Minibinder mutants against complement component 1 Q subcomponent-binding protein

The binder covers a largely acidic surface of mitochondrial complement component 1 Q subcomponent-binding protein, where glutamate-rich helices lie beside loops bearing proline and other nonpolar side chains. The binder itself is a helical protein of 75 residues. All structures and binding effects described here are computed rather than measured.

Target sequence: MLGCLLGDKAFVEFLTDEIKEEKKIQKHKSLPKMSGNWELEVNGTEAKLSRKVAGEKITVTFNINNSIPPTFGGGEEEPSQDQKTEEQEPELTSTPNFVVEVTKSDGKKTLVLDCHYPEDEFGNEEDSDIFSIKEVSFQATGDSEWRDTNYTLNTDSLDWALYDHLMDFLEDRGVDNNFADELVELSTALEHQEYITFLEDLKGFVKSQ

Starting binder sequence: PAHLTEKEREREARQTGYLYRLLIYLARAYKTGDSPEDIQLVRDRAERFMAQAMPGARERAQRSLDTVLRKAAAQ

Modelled complex:
């Protein structure tokens, strides 16, 4: 082990054991599948689900780097309304923001919907939507860069009938509560896989010259 | 207990963060109906880390574990 410091050897041994333990608790060696014939593409921490429906291309993009919502130890200068208590437990799920893009087969514009899993105030009802649309915009098809001159529809004070139609629009295209539930499972599995991959990369780095 | 130093608060936060990660895996395992053996592997690791954690991190993790177990019993 040329170039290995004594502490580095212990670190490699520690990482070897930790990787083994994380793999033991890793749910299945394959990723969960999405209902509805979605094709998954993963590039590092970015994941993209795509399908075609009725001459449209539907693409859902999310990033797993920020999919686990930690609520303890971060800068806790919350407004009192947004903070329930320091003892309130977080939702134990991986809930990434996701962007839905809808492109017609011969259209020149892509409809872009920025979607979030809400951290809603606790109610006594169990129905509520699992995700919400926060922003809607158009982009030229094939143009991946946002521009300051594009109008962005913010849904915070939107006519609720229009909002409901936007939600129905997504649901008709397969982006519904079931999709959002399955996305959480996929995001959790992807994040765990990337975590283990990172530990393996770190082990290789510490061993190398 | 006495007030924690800033370094102790940071350590507690890191411990809590890793414990929450393990509990996320546990909640997923229950939701997808994993085998009792696989579920126990995740639970054992979480409980081992809880036993080593600072009291505040352990207490937070225990409350979350109880919630995970309650939800699992209800499905």
């Amino acid at each position: 082990m040329l170039g290995c410091l004594l502490g580095d050897k212990a670190f490699v041994e520690f990482l070897t054991d930790e990787i083994k333990e994380e793999k033991k608790i890793q749910k299945h060696k394959s990723l969960p599948k999405m209902s509805g014939n979605w094709e998954l593409e993963v590039n590092g921490t970015e994941a993209k689900l795509s399908r075609k429906v009725a001459g449209e291309k539907i693409t859902v993009t999310f990033n797993i780097n920020n999919s686990i919502p930690p609520t303890f130890g971060g800068g806790e200068e919350e407004p009192s309304q947004d903070q329930k208590t320091e003892e309130q437990e977080p939702e134990l799920t991986s809930t990434p923001n996701f962007v839905v893009e809808v492109t017609k087969s011969d259209g020149k514009k892509t409809l872009v919907l920025d979607c979030h899993y809400p951290e809603d105030e606790f109610g006594n009802e169990e129905d509520s939507d699992i995700f919400s649309i926060k922003e809607v915009s158009f982009q030229a098809t094939g143009d991946s860069e946002w521009r300051d001159t594009n109008y962005t529809l913010n849904t915070d004070s939107l006519d609720w009938a229009l909002y409901d139609h936007l939600m129905d629009f997504l649901e008709d295209r397969g982006v519904d509560n079931n999709f959002a539930d399955e996305l959480v499972e996929l995001s959790t599995a992807l994040e765990h896989q990337e975590y283990i991959t990172f530990l393996e990369d770190l082990k290789g780095f510490v061993k190398s010259q | 207990p006495a007030h924690l130093t800033e370094k102790e608060r940071e350590r507690e936060a890191r411990q809590t963060g890793y414990l929450y990660r393990l509990l996320i895996y546990l909640a997923r395992a229950y939701k997808t109906g994993d085998s009792p053996e696989d579920i126990q592997l995740v639970r054992d690791r979480a409980e081992r880390f809880m036993a080593q954690a600072m009291p505040g991190a352990r207490e937070r993790a225990q409350r979350s574990l109880d919630t995970v177990l309650r939800k699992a019993a209800a499905q």

Mutations are always in the binder. Each mutant is built on and compared with the template, meaning the best design so far, which is initially the starting sequence.

Benchmarked against the template, the Val42Ala+Arg45Ala mutant ranks lower for predicted binding. In the template, both helix 2 residues rest against target Ile25, and Arg45 forms salt bridges with target Glu18 and Glu22. Alanine offers less nonpolar surface and no charge, but the mutant cannot be placed reliably, and either mutation could be responsible.

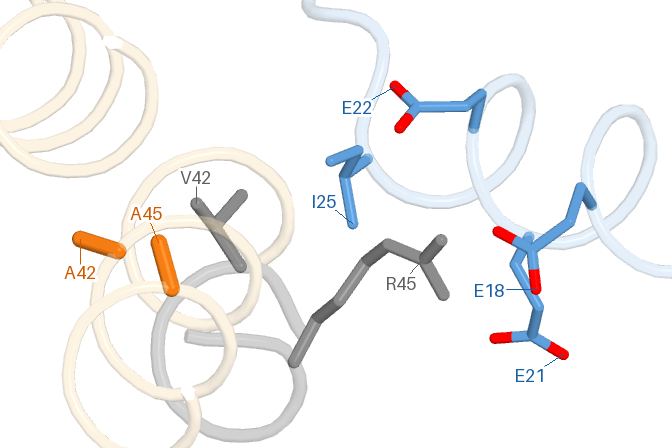
Val42Ala+Arg45Ala is overlaid on the template's pose, with old side chains gray, new ones orange, and target Glu18, Glu21, Glu22 and Ile25 blue. These views use one predicted model apiece and draw its polar contacts as dashes; the text goes by what most predictions agree on, which may be fewer bonds.

Relative to the template, Ile24Lys seems to disfavor complex formation in the model. Ile24, on helix 1, nestles against target Ile68 and Leu92. No dependable binding geometry emerges for the mutant, plausibly because burying a charge among these nonpolar side chains is costly.

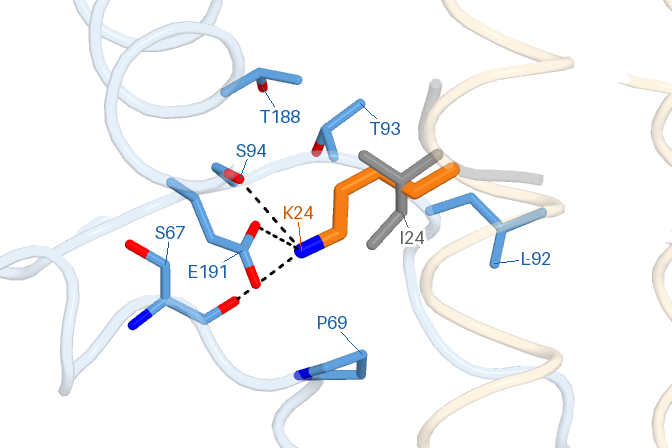
Ile24Lys is shown with target residues including Pro69, Leu92 and Thr93.

Carrying Val42Ser, the modelled complex appears less stable than the template's. The mutant's position on the target is uncertain, but a small, polar serine is presumably a poor substitute for valine against target Ile25.

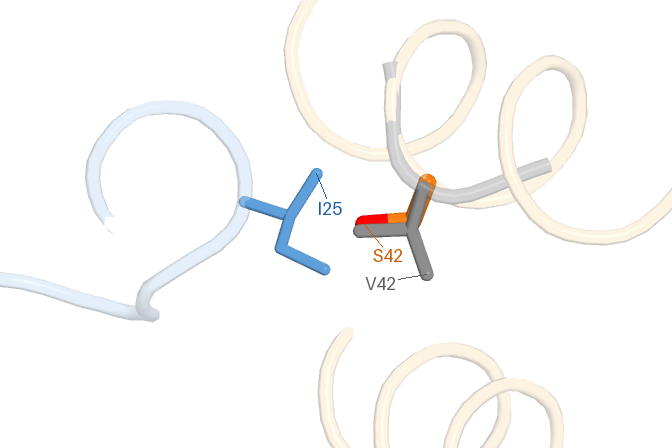
Val42Ser is overlaid on the template's pose beside target Ile25.

If Arg21Tyr+Ala27Ile is applied to the binder, binding is predicted to go down. On helix 1, Arg21 pairs with target Glu191 and leans on target Tyr195, while Ala27 only grazes target Leu92. Losing the charge or crowding the interface with isoleucine could each hurt, and there is no trustworthy structure to help distinguish them.

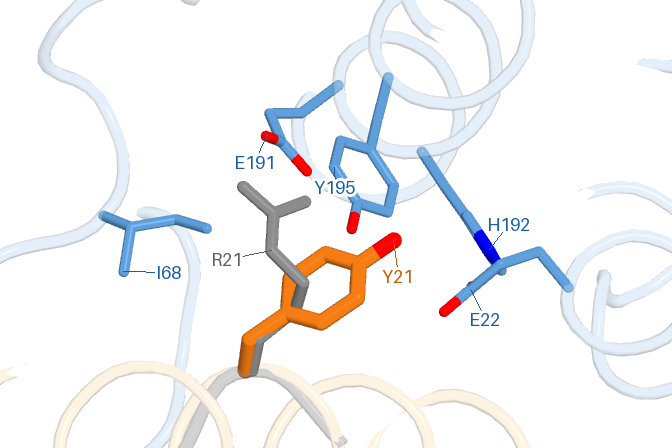
Arg21Tyr is overlaid on the template's pose near target Glu191, His192 and Tyr195.

Tyr18Phe+Ser64Gly probably improves binding, according to the prediction. On helix 1, Tyr18 donates a hydrogen bond to target Glu22, whereas phenylalanine merely brushes target Glu22 and Tyr195. On helix 3, Ser64 skims target Glu89, Pro90 and Leu92, and glycine stays marginally in touch with the latter two. These contacts do not explain the gain, and neither mutation is tested alone. Both enter the template.

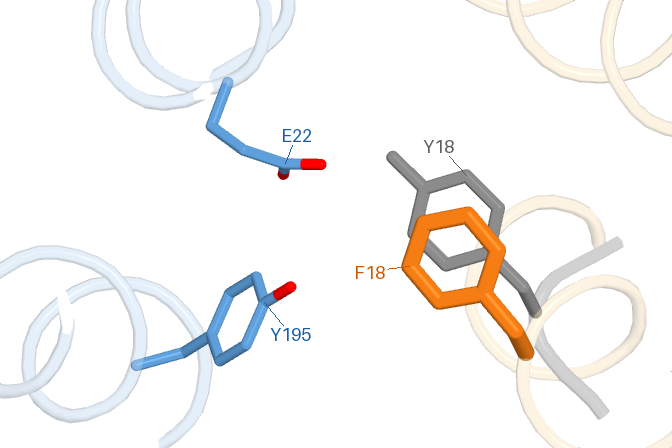
Tyr18Phe is shown with target Glu22 and Tyr195.

If we introduce Arg28Leu, what we expect to see is tighter binding. This helix 1 arginine forms a salt bridge with target Glu185 in the starting design, but in the current template it simply lies against target Thr188 and Ala189. Leucine fits against target Glu185 and Thr188, and may provide similar packing without the cost of partly burying a charge. Although binder Arg21 loses contact with target Ile68, the mutation is carried forward.

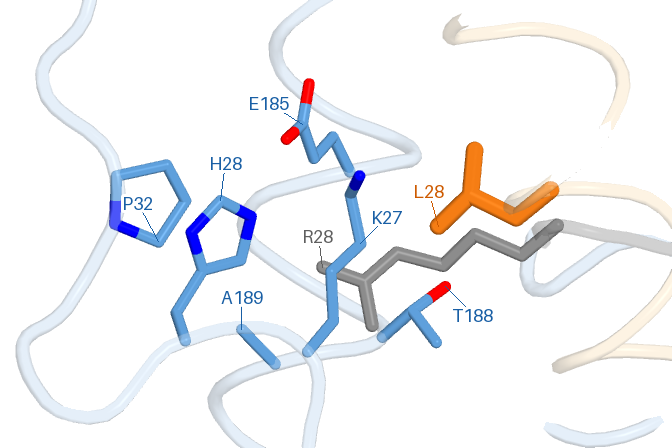
Arg28Leu is shown with target residues including Glu185, Thr188 and Ala189.

Set against this template, the Phe18Ile+Arg45Asn mutant ranks far lower for predicted binding. Binder Phe18 has only glancing contacts, whereas Arg45 bridges to target Glu18 and Glu22 and stretches along target Glu21 and Ile25. The short, neutral asparagine is the likelier culprit, though the mutations are not separated and the mutant cannot be positioned with confidence.

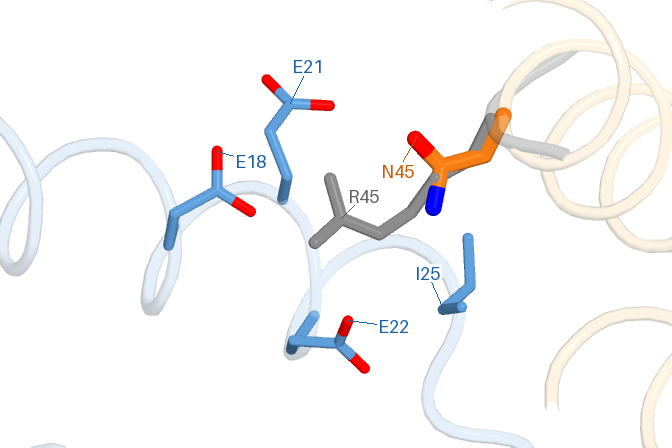
Arg45Asn is overlaid on the template's pose with target Glu18, Glu21, Glu22 and Ile25.

Compared with the template, Thr32Tyr is predicted to disfavor complex formation. Thr32, on helix 1, sits against target Lys27 and hydrogen-bonds to it. Tyrosine instead hydrogen-bonds to target Asp181 and covers target Glu185, which binder Leu28 no longer contacts. The new interactions apparently do not repay the lost ones.

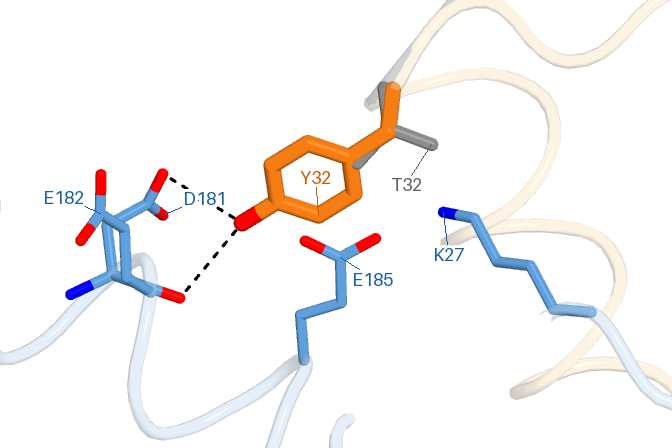
Thr32Tyr is shown with target Lys27, Asp181, Glu182 and Glu185.

With Asp34Thr+Thr67Trp, the computed complex appears far less stable than the template's. Binder loop residue Asp34 forms a salt bridge with target Lys27, while its replacement finds no lasting partner. On helix 3, tryptophan exchanges a faint contact with target Glu89 for packing against target Glu91 and Leu92. The binder shifts, its Tyr20 leaving target Pro90 and its Thr32 losing the hydrogen bond to target Lys27. The missing charge, the added bulk or both may be to blame.

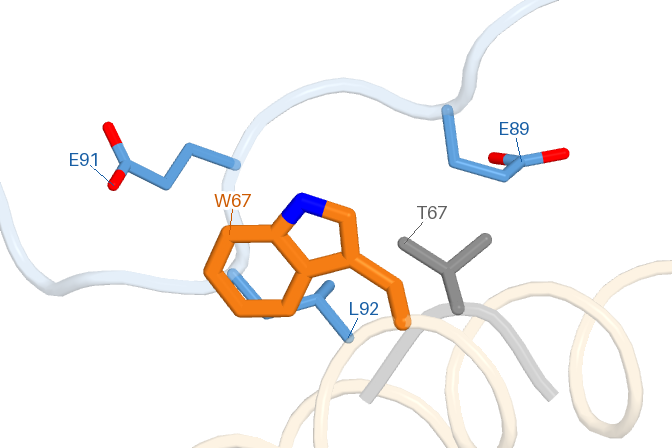
Thr67Trp is shown with target Glu89, Glu91 and Leu92.

If Arg45Tyr+Arg60Ile is applied, binding is expected to drop sharply. Tyrosine cannot reproduce the salt bridges of Arg45, and replacing Arg60 on helix 3 removes a side chain that rests on target Phe72. Both changes reduce positive charge facing an acidic target, but without a reliable placement this explanation is tentative.

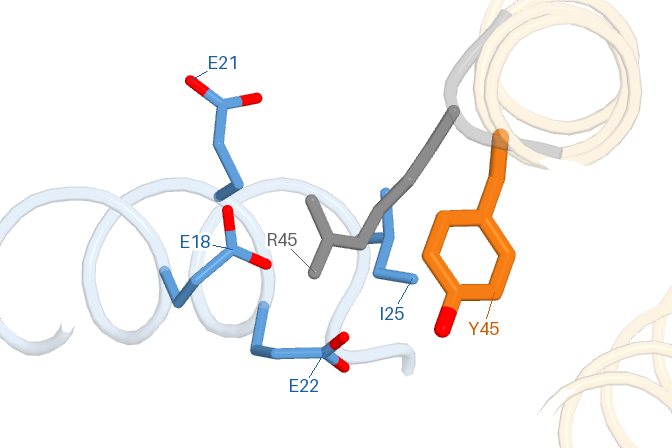
Arg45Tyr is overlaid on the template's pose with target Glu18, Glu21, Glu22 and Ile25.

Arg45Lys probably impairs binding, as modelled. Lysine forms salt bridges with target Glu18, Glu21 and Glu22, and binder Leu28 gains contact with target Lys27. However, arginine's packing against target Glu21, Glu22 and Ile25 disappears, suggesting that charge alone is insufficient and that the longer, flat-ended side chain matters.

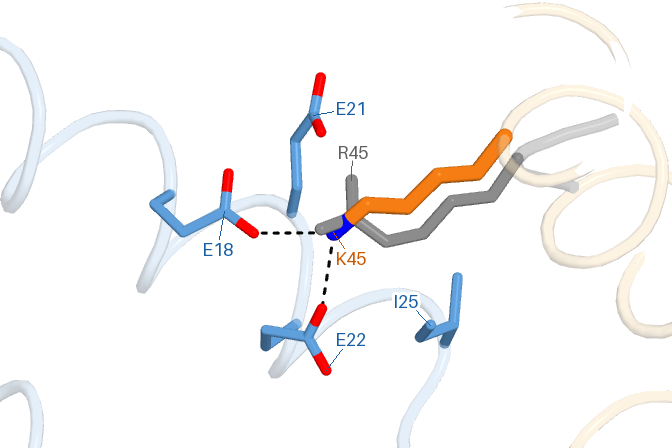
Arg45Lys is shown with target Glu18, Glu21, Glu22 and Ile25.

If we introduce Ala27Val+Lys71Glu, the prediction is looser binding. Valine, like alanine, hardly reaches target Leu92. On helix 3, Lys71 lies against target Phe122, while glutamate holds no consistent contact. Binder Leu28 picks up target Lys27, but the lost packing and extra negative charge may outweigh that. A cost from valine cannot be excluded.

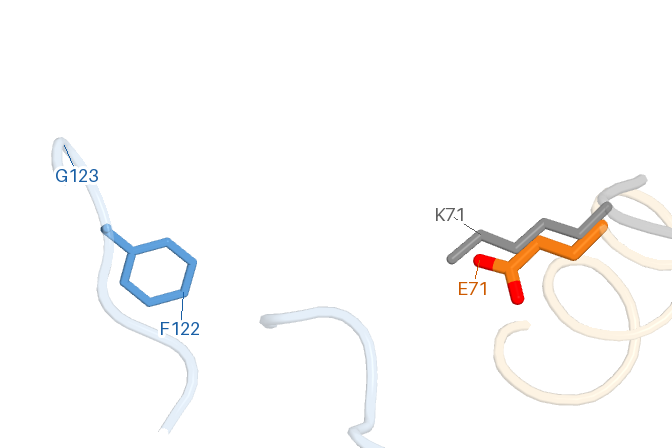
Lys71Glu is shown with target Phe122 and Gly123.

Benchmarked against the template, the Val42Ile+Arg45Tyr mutant ranks lower for computed binding. Isoleucine keeps valine's contact with target Ile25. Tyrosine preserves arginine's packing but replaces the salt bridges to target Glu18 and Glu22 with hydrogen bonds. Taken with Arg45Lys, this suggests that position 45 needs charge and packing together, although the isoleucine's effect is not isolated.

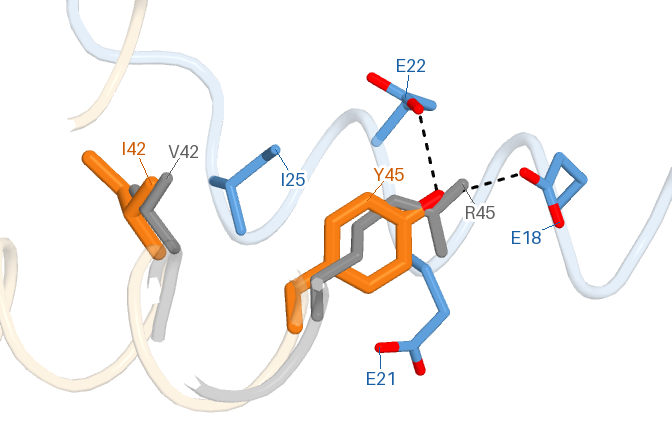
Val42Ile+Arg45Tyr is shown with target Glu18, Glu21, Glu22 and Ile25.

Relative to the template, Ala13Asn+Phe49Lys seems to favor complex formation in the prediction. On helix 1, Ala13 just reaches target Thr71, and asparagine has no persistent partner. On helix 2, lysine turns phenylalanine's marginal contact with target Glu18 into a salt bridge. That pairing is a plausible source of the gain, but the mutations are only tested together, and both join the template.

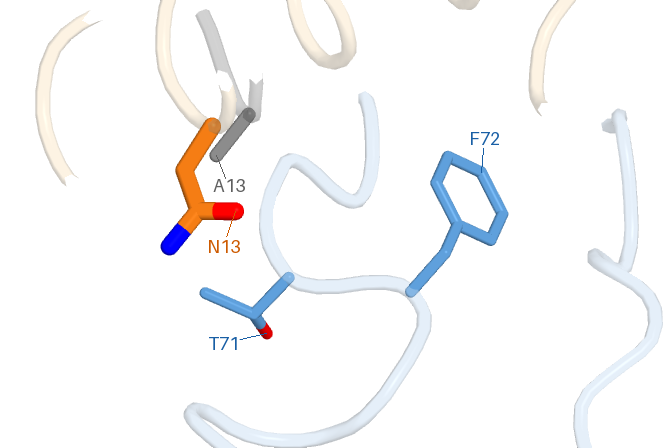
Ala13Asn is shown with target Thr71 and Phe72.

Carrying Leu41Tyr, the modelled complex appears much less stable than the updated template's. Leu41, on helix 2, lightly contacts target Lys24 and Ile25. Tyrosine presses against both and hydrogen-bonds to target Glu21, while binder Arg63 gains a salt bridge with target Glu89. Yet binder Thr32 and Asp34 lose their hydrogen bond and salt bridge to target Lys27, so the larger ring seems to disturb interactions worth more than those it adds.

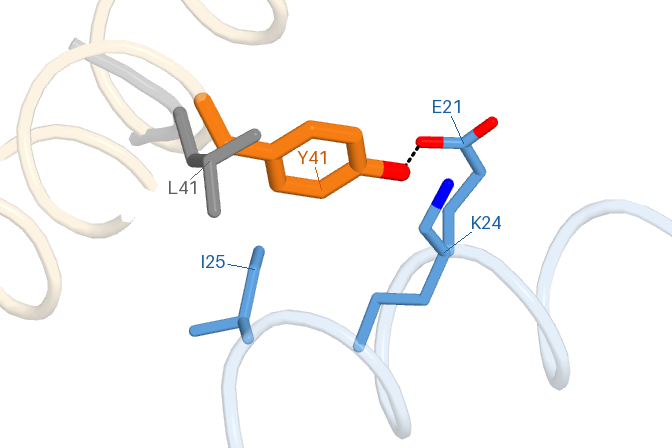
Leu41Tyr is shown with target Glu21, Lys24 and Ile25.

If Arg60Ile is applied alone, predicted binding stays about flat. In this template, neither side chain engages the target steadily. Elsewhere, binder Arg21 gains contact with target Tyr195, and binder Thr67 loses a hydrogen bond to target Glu89. The result points to position 45 as the main problem in Arg45Tyr+Arg60Ile, though the template has since changed. Arg60 is retained.

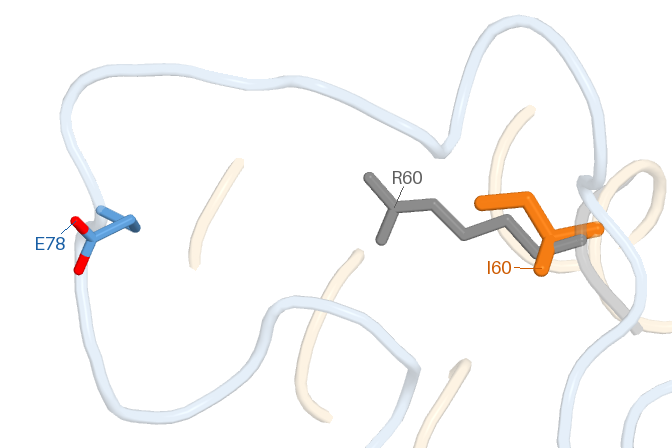
Arg60Ile is shown with target Glu78.

Lys31Ala probably weakens binding, by the calculation. Lys31, on helix 1, forms a salt bridge with target Asp181, whereas alanine makes no sustained contact. Losing that charge pair is the simplest explanation.

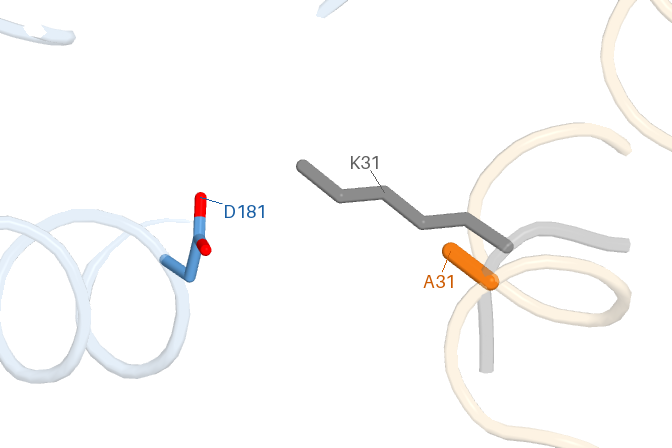
Lys31Ala is shown with target Asp181.

The best design of the series carries Ala13Asn+Tyr18Phe+Arg28Leu+Phe49Lys+Ser64Gly. It ranks far above the starting design for predicted binding, and its interface is modelled with confidence.

Final binder sequence: PAHLTEKERERENRQTGFLYRLLIYLALAYKTGDSPEDIQLVRDRAERKMAQAMPGARERAQRGLDTVLRKAAAQ

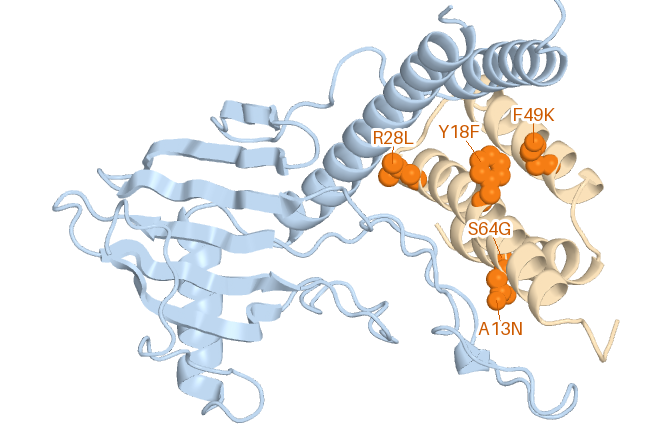
The whole final complex is shown with the target pale blue, the binder pale orange, and side chains that differ from the start as orange spheres.

Against this target, the predictions favor nonpolar packing bordered by complementary charges. On binder helix 1, Tyr20, Leu23 and Ile24 gather around target Leu92, Tyr25 meets target Ile25, Thr188 and His192, and leucine is preferred to arginine at position 28. On helix 2, position 42 favors nonpolar valine over serine against target Ile25.

Around this packing, basic binder residues meet the target's acids: Arg9 with Glu78, Arg21 with Glu191, Lys31 with Asp181, Arg48 with Glu21 and Lys49 with Glu18. Binder position 45 favors arginine, which supplies both packing and salt bridges, and every mutant replacing it ranks lower. Target Lys27 calls for different partners, a small hydroxyl side chain at binder position 32 and an acid at 34. The predictions argue against placing a charge at position 24, stripping paired basic residues, or adding bulky aromatics at 32 or 41 that gain new contacts at the expense of the hold on target Lys27.